Scientist: The target is ribosome hibernation promoting factor from Hippea: MKITISAKNTELTPAIKGYVEKKIGRLQRKIDGATTADVVLSVEKYRHIADVKLNIEGEIIKATESSKDMYSSIDLVYEVLEKQIEKMKDKLYKSKRRASQAEQYQYEAGEREPVVVEEEFIPKPLTVEEAIMKLNEEDKHFVVFNNSENGKVCVIYKKKNGDYGYIVTR

The starting design is a 66-residue minibinder: PDYDRIRRLIRRREFEALWRAVQRVARDATDDERIEAVQIIAVAYMRSPKPHEYFALSLAIGPLLS

Backbone model:
Amino acid sequence: MKITISAKNTELTPAIKGYVEKKIGRLQRKIDGATTADVVLSVEKYRHIADVKLNIEGEIIKATESSKDMYSSIDLVYEVLEKQIEKMKDKLYKSKRRASQAEQYQYEAGEREPVVVEEEFIPKPLTVEEAIMKLNEEDKHFVVFNNSENGKVCVIYKKKNGDYGYIVTR
Amino acid sequence: PDYDRIRRLIRRREFEALWRAVQRVARDATDDERIEAVQIIAVAYMRSPKPHEYFALSLAIGPLLS
């Protein structure tokens, strides 16, 4: 399974990334076929929102769940998707048995329940010092940020020798 | 490196092809050439309005940094 994870108004920590990959990746055990997952994690005040879109060989399954904790929201969305996959598998199994009498279930992309996503994706500007702190606290290889000190997009990264690399974009 | 192709792949949202192009740059390019590619991708990364594209662009930067 190919999993793409995005964050909106929140930080994508290695811990959360690993949890999504582990949890959503378990859905592949229930799916016979090539699968991609697009995961959007967002925070709106106290709501931690997990939005997942599965593409299972052209079939789109989508679910959105929210709670006061991102790990709980990921767990909830997993349970919803698992149920939808089982429902889809039941239709596929019936279709194999009754190819000449196939019950057609038409599932339009993104047509489960309307999901209103109004959050504008604007990363907060950081100083270089704040970017380095984020790099270390989250055990990242690099951080891309809007630099509040010069108004430019910058990259801070760890070099192999333990020093920091700093790239200022033009 | 073909920086115009990198820009074009980002613009067209061809992230699988972008990933392959980045792997070739990371393997074959000089440090200065890799840094130039990072600059192009980082600007697109910070200006993308779509979260899933944002993450795909972030993943493309990693191999270019040694």

Where do they meet?

Colleague: The structures and binding outcomes here are all computed predictions, not measurements. On binder helix 3, I35, V38, Q39 and V43 cover target I167 and T169, while Y45 and M46 lie around target V144. Binder Y54 meets target F121, I61 meets target F142, and L65 rests against target F142 and Y157.

Scientist: With that as the reference, would A42S with I61K mature affinity?

Colleague: No, predicted affinity erodes sharply, and the mutant has no reliable pose. Binder A42 grazes target V144, V153, V155 and T169, and I61 covers an aromatic ring. Polarity and charge probably suit these largely greasy surfaces poorly, though neither substitution is tested alone.

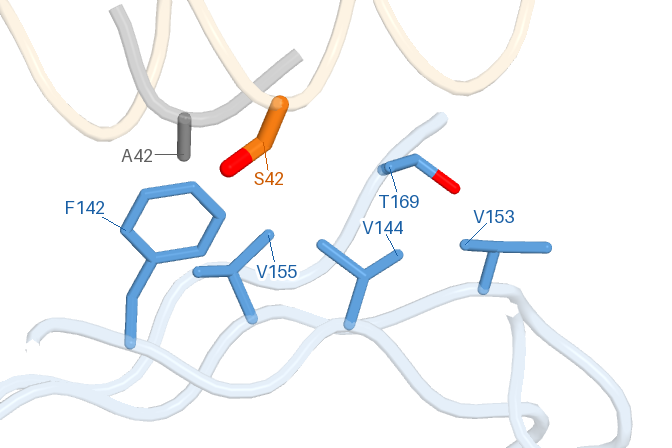
A42S is shown with the old side chain gray, the new one orange, and target F142, V144, V153, V155 and T169 blue. Throughout, dashed lines are the polar contacts of just the one model drawn; some don't hold up in repeat predictions, and the text doesn't count them.

Scientist: After W19H and F55Y, does the binder attach better?

Colleague: Yes, it is predicted to attach better, in a different pose, and becomes the reference. Position 19 has no stable contact before or after. On helix 4, Y55 reaches target I56, whereas F55 has no steady partner, which may contribute.

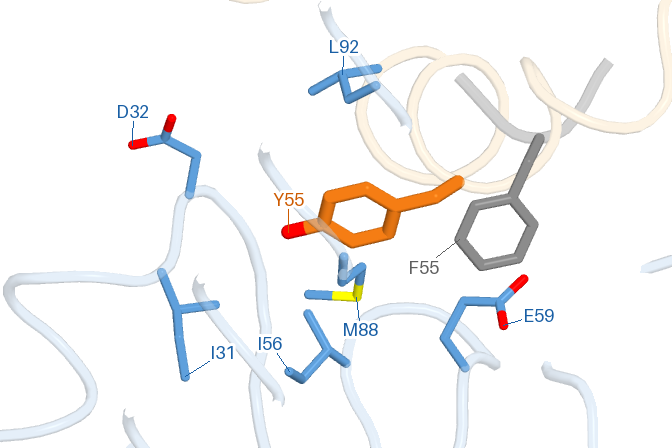
F55Y is shown with target I31, D32, I56, E59, M88 and L92.

Scientist: Is Y55F with L59Q a gain-of-binding mutant?

Colleague: No, it loses predicted binding. The pose shifts, position 55 leaves target I56, and position 59 leaves target E57. Binder P51 also loses target F121, suggesting that helix 4 loosens.

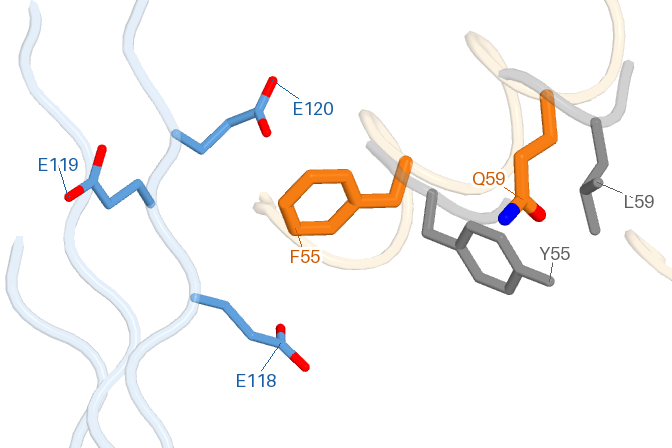
Y55F and L59Q are shown with target E118, E119 and E120.

Scientist: Imagine the reference with only L59E and L65Y. How does affinity compare?

Colleague: Expected affinity is far lower, with no dependable pose. Binder L59 lies against target E57, which could repel a glutamate. Loop residue L65 nestles among target H141, F142 and Y157, where tyrosine may be too bulky.

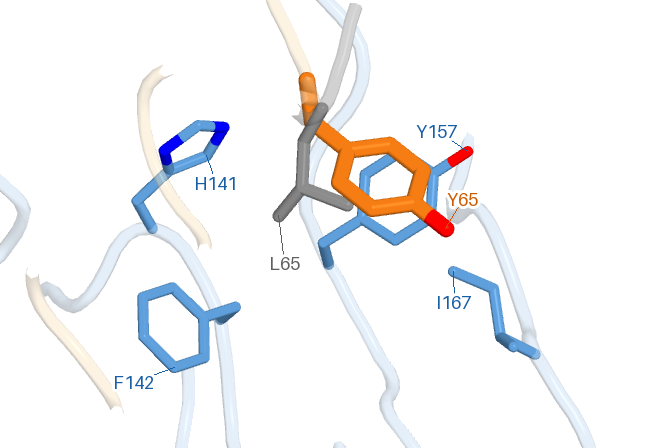
L65Y is shown with target H141, F142, Y157 and I167.

Scientist: Would E16D with L65A count as affinity maturation?

Colleague: No, modelled affinity falls steeply, and the placement becomes uncertain. On helix 2, E16 only brushes target Y93. The likelier cost is at 65, where alanine would offer the target's aromatic rings much less surface than leucine.

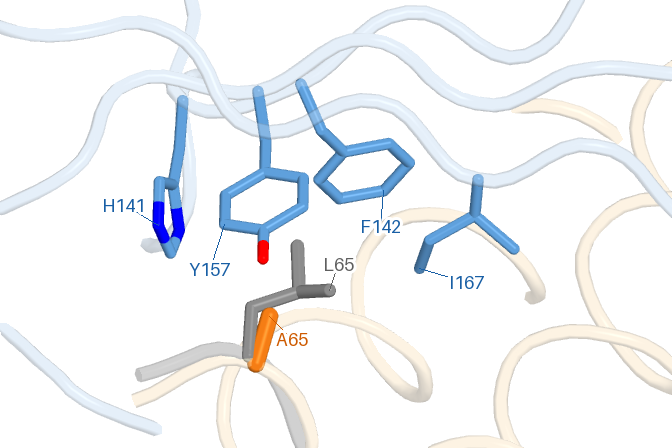
L65A is shown with target H141, F142, Y157 and I167.

Scientist: Does the binder hold on better with K50S and L65A?

Colleague: No, it is predicted to hold far less well, again without a credible pose. Binder K50 sits in a loop with no lasting target contact. Two similar losses sharing L65A point toward the missing leucine.

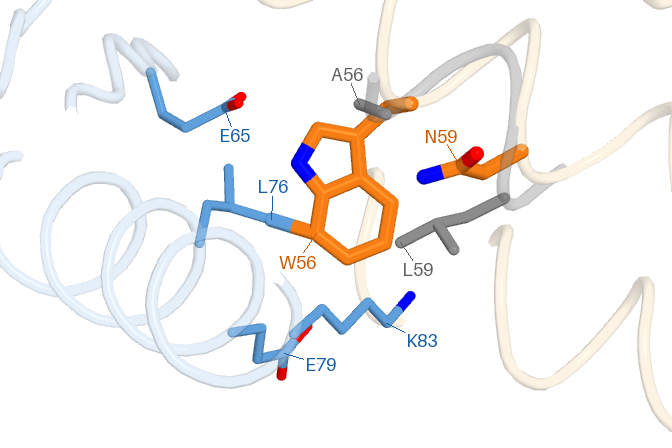
A56W and L59N are shown with target E65, L76, E79 and K83.

Scientist: And is A56W with L59N a gain-of-binding mutant?

Colleague: No, it loses computed binding and adopts a different pose. On helix 4, neither alanine nor tryptophan at 56 engages the target steadily, so the large ring adds no lasting packing. The polar N59 gives up leucine's contact with target E57.

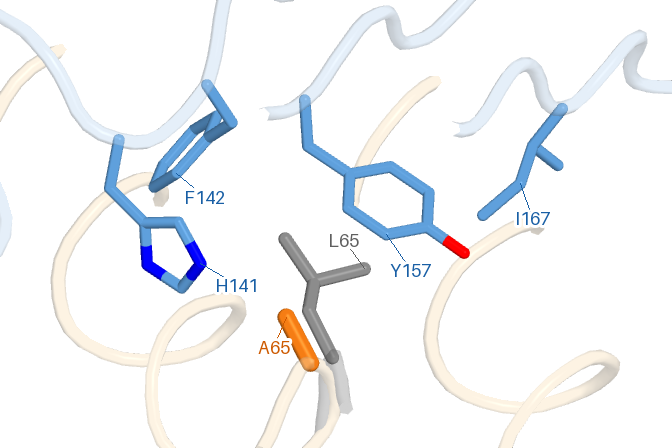
L65A, from the mutant with K50S, is shown with target H141, F142, Y157 and I167.

Scientist: Suppose only E16L and V43I change. Where does affinity stand?

Colleague: It is predicted to be lower than the reference's. Position 16 loses its faint touch on target Y93, while I43 meets target T169 just as valine does. The pose shifts and binder P51 leaves target F121, but the contacts don't reveal which substitution is responsible.

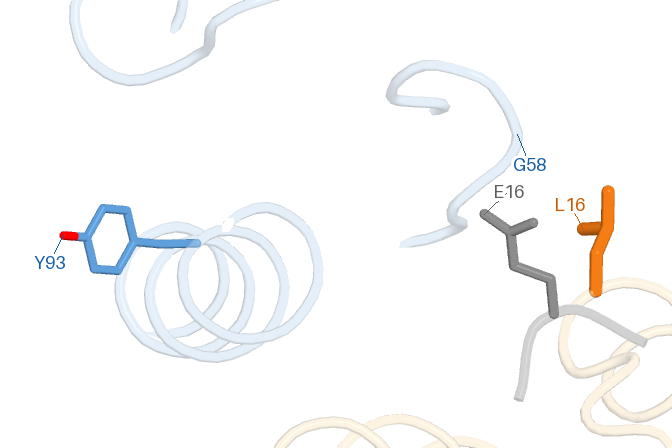
E16L is shown with target G58 and Y93.

Scientist: Would Y54R with L59Q mature affinity?

Colleague: Yes, predicted affinity improves, making this the reference. Binder Y54 lies against target K140 and F142 and hydrogen-bonds to the latter's backbone. In the shifted pose, R54 meets target F121, which binder P51 leaves, and position 59 trades target E57 for A15. Arginine can lie well against an aromatic ring, but these exchanges don't clearly explain the gain. L59Q also appears in a losing mutant, so its context probably matters.

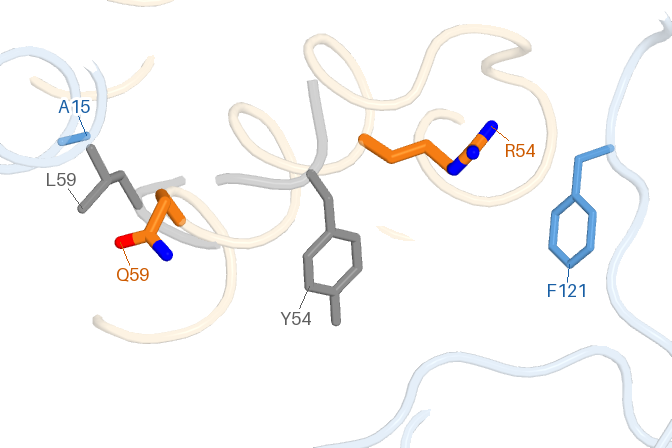
Y54R and L59Q are shown with target A15 and F121.

Scientist: After M46Q and L65M, is attachment better?

Colleague: No, modelled attachment is far weaker, and no trustworthy pose emerges. Binder M46 fits among target P123, V144, F145 and V153, a nonpolar patch likely to leave glutamine's amide unsatisfied. Methionine at 65 stays hydrophobic but may fit target F142 and Y157 less well than branched leucine.

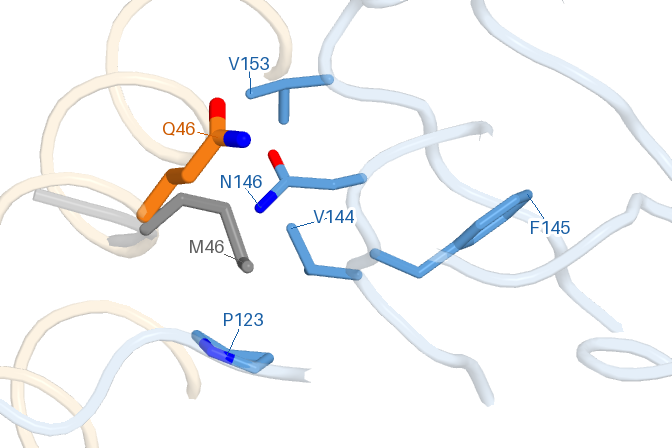
M46Q is shown with target P123, V144, F145, N146 and V153.

Scientist: Should L65F with S66K count as a gain in binding?

Colleague: No, the predicted loss is large. Binder F65 keeps target F142 and Y157 and even adds V155. Its loop neighbour at 66 still grazes target K160 but stops brushing Y157. The contacts alone don't explain the loss, though an awkwardly large ring or repulsion between the lysines might.

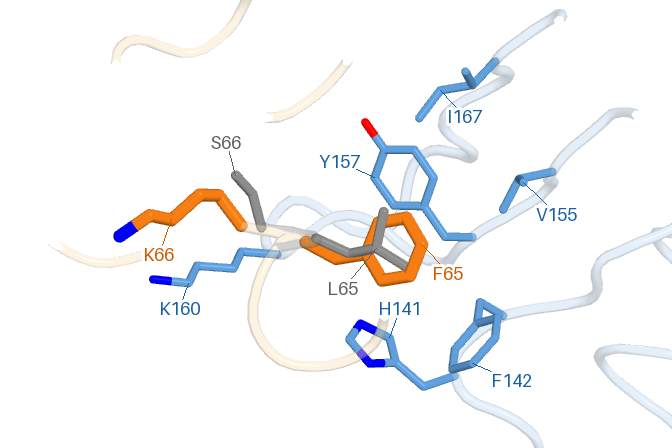
L65F and S66K are shown with target F142, V155, Y157 and K160.

Scientist: Picture the reference with just H19W and Y55M. How does affinity compare?

Colleague: Computed affinity is higher, and this becomes the reference. The restored W19 meets target Y93, where histidine meets target A15. Position 55 moves from target Y19 to I56, E57, M88 and L92, a mostly hydrophobic patch that plausibly suits flexible methionine. As the pose shifts, binder E16 settles against target Y93, Y45 hydrogen-bonds to target E57, and S58 bonds to the backbone of target D32. Neither substitution can take sole credit.

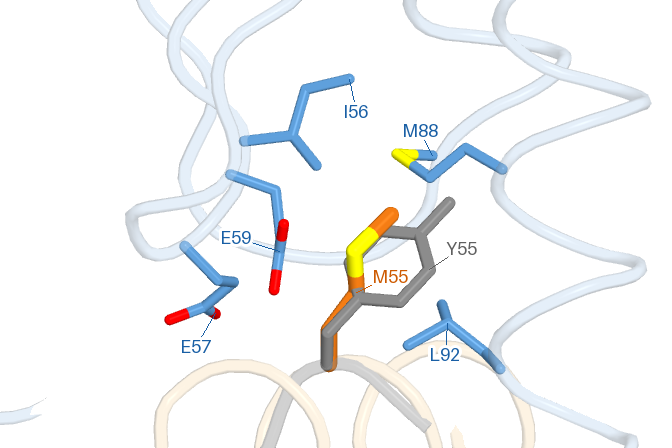
Y55M is shown with target I56, E57, E59, M88 and L92.

Scientist: Is E36Q with Q59E an affinity-maturing change?

Colleague: No, it erodes predicted affinity. Binder E36 forms a salt bridge with target R170 in the starting design, but here neither residue at 36 has a steady partner. Binder Q59 touches target I31 and D32 and hydrogen-bonds to the latter's backbone. Glutamate loses all this, perhaps because it lacks an amide donor and repels the aspartate. The shifted binder also loses its packing on target Y93 and its bond to target E57.

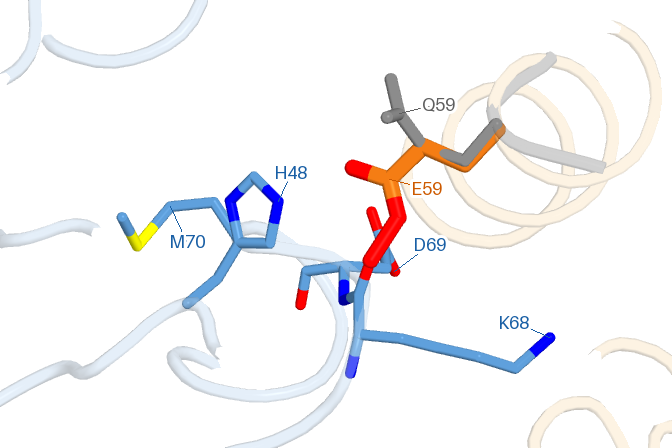
Q59E is shown with target H48, K68, D69 and M70.

Scientist: Does the binder attach better with W19A and Q59V?

Colleague: No, it is expected to attach less well. Alanine loses target Y93, and valine, whose side chain cannot hydrogen-bond, loses target I31 and D32. The pose shifts and binder E16, Y45 and M55 each lose a contact, suggesting that these interactions support one another.

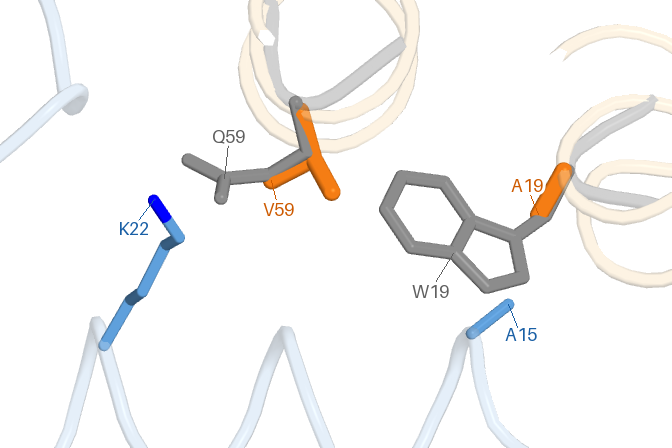
Q59V and W19A are shown with target A15 and K22.

Scientist: Is E36Y with P51I a gain-of-binding mutant?

Colleague: No, modelled binding declines. Position 36 remains unengaged, while position 51 moves from target G58 and V117 to target I56 and E59. Binder M55 loses target I56 and L92, and Y45 loses its bond to target E57. Isoleucine may be displacing methionine from its patch.

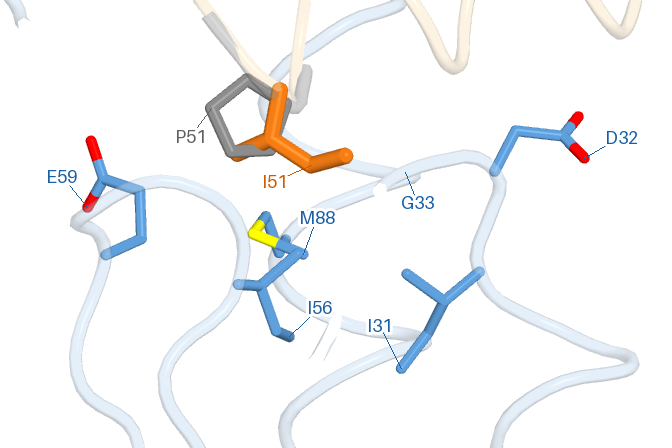
P51I is shown with target I31, D32, G33, I56, E59 and M88.

Scientist: Imagine changing only A42L and R54Q. What happens to affinity?

Colleague: It is predicted to be far lower, with no convincing pose. Leucine may overfill the space between binder A42 and target V144, V153, V155 and T169, while glutamine may weaken the contact with target F121. Serine at 42 also accompanies a large loss, consistent with a need for something small and nonpolar.

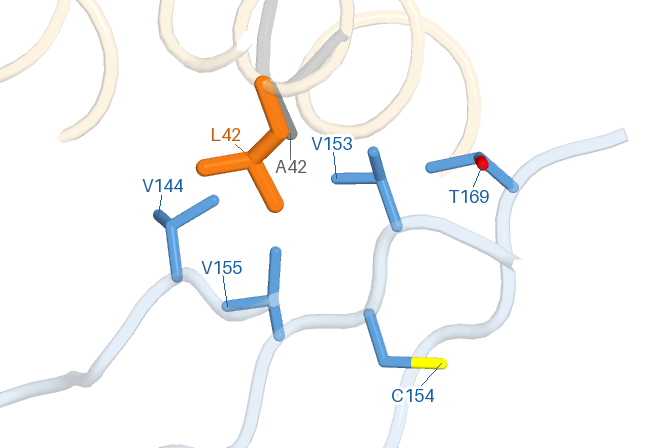
A42L is shown with target V144, V153, C154, V155 and T169.

Scientist: Which design ranks best overall?

Colleague: The one carrying Y54R, F55M and L59Q, with W19 restored, which is predicted to bind far better than the start through a confidently modelled interface: PDYDRIRRLIRRREFEALWRAVQRVARDATDDERIEAVQIIAVAYMRSPKPHERMALSQAIGPLLS

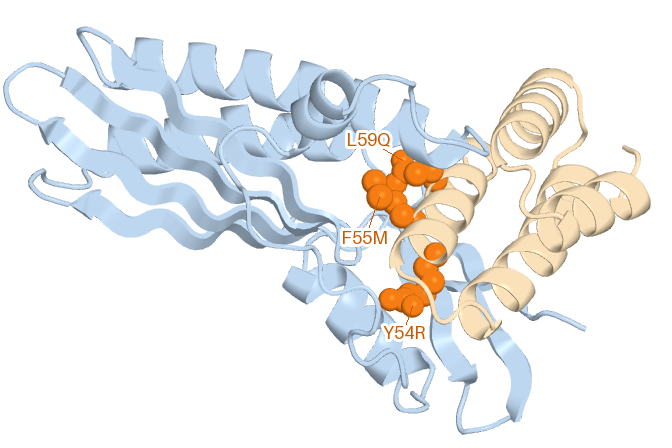
The final complex is shown with the target pale blue, the binder pale orange, and side chains differing from the start as orange spheres.

Scientist: So what does this target want from a binder?

Colleague: The predictions favor hydrophobic cover for its strands: binder I35 and V38 on target I167, M46 around target V144, and I61 and L65 on target F142, with a small alanine at 42. They also favor binder W19 on target Y93, R54 on target F121, and flexible M55 among target I56, M88 and L92, with P51 retained. Neutral hydrogen-bonding groups complete the interface, with binder Y45 reaching target E57, and S58 and Q59 reaching the backbone of target D32.

They disfavor polar residues at 42, 46 and 61, bulk at 42, an acid at 59, and every tested replacement of L65. Because the substitutions come in pairs, each single-position preference remains an inference.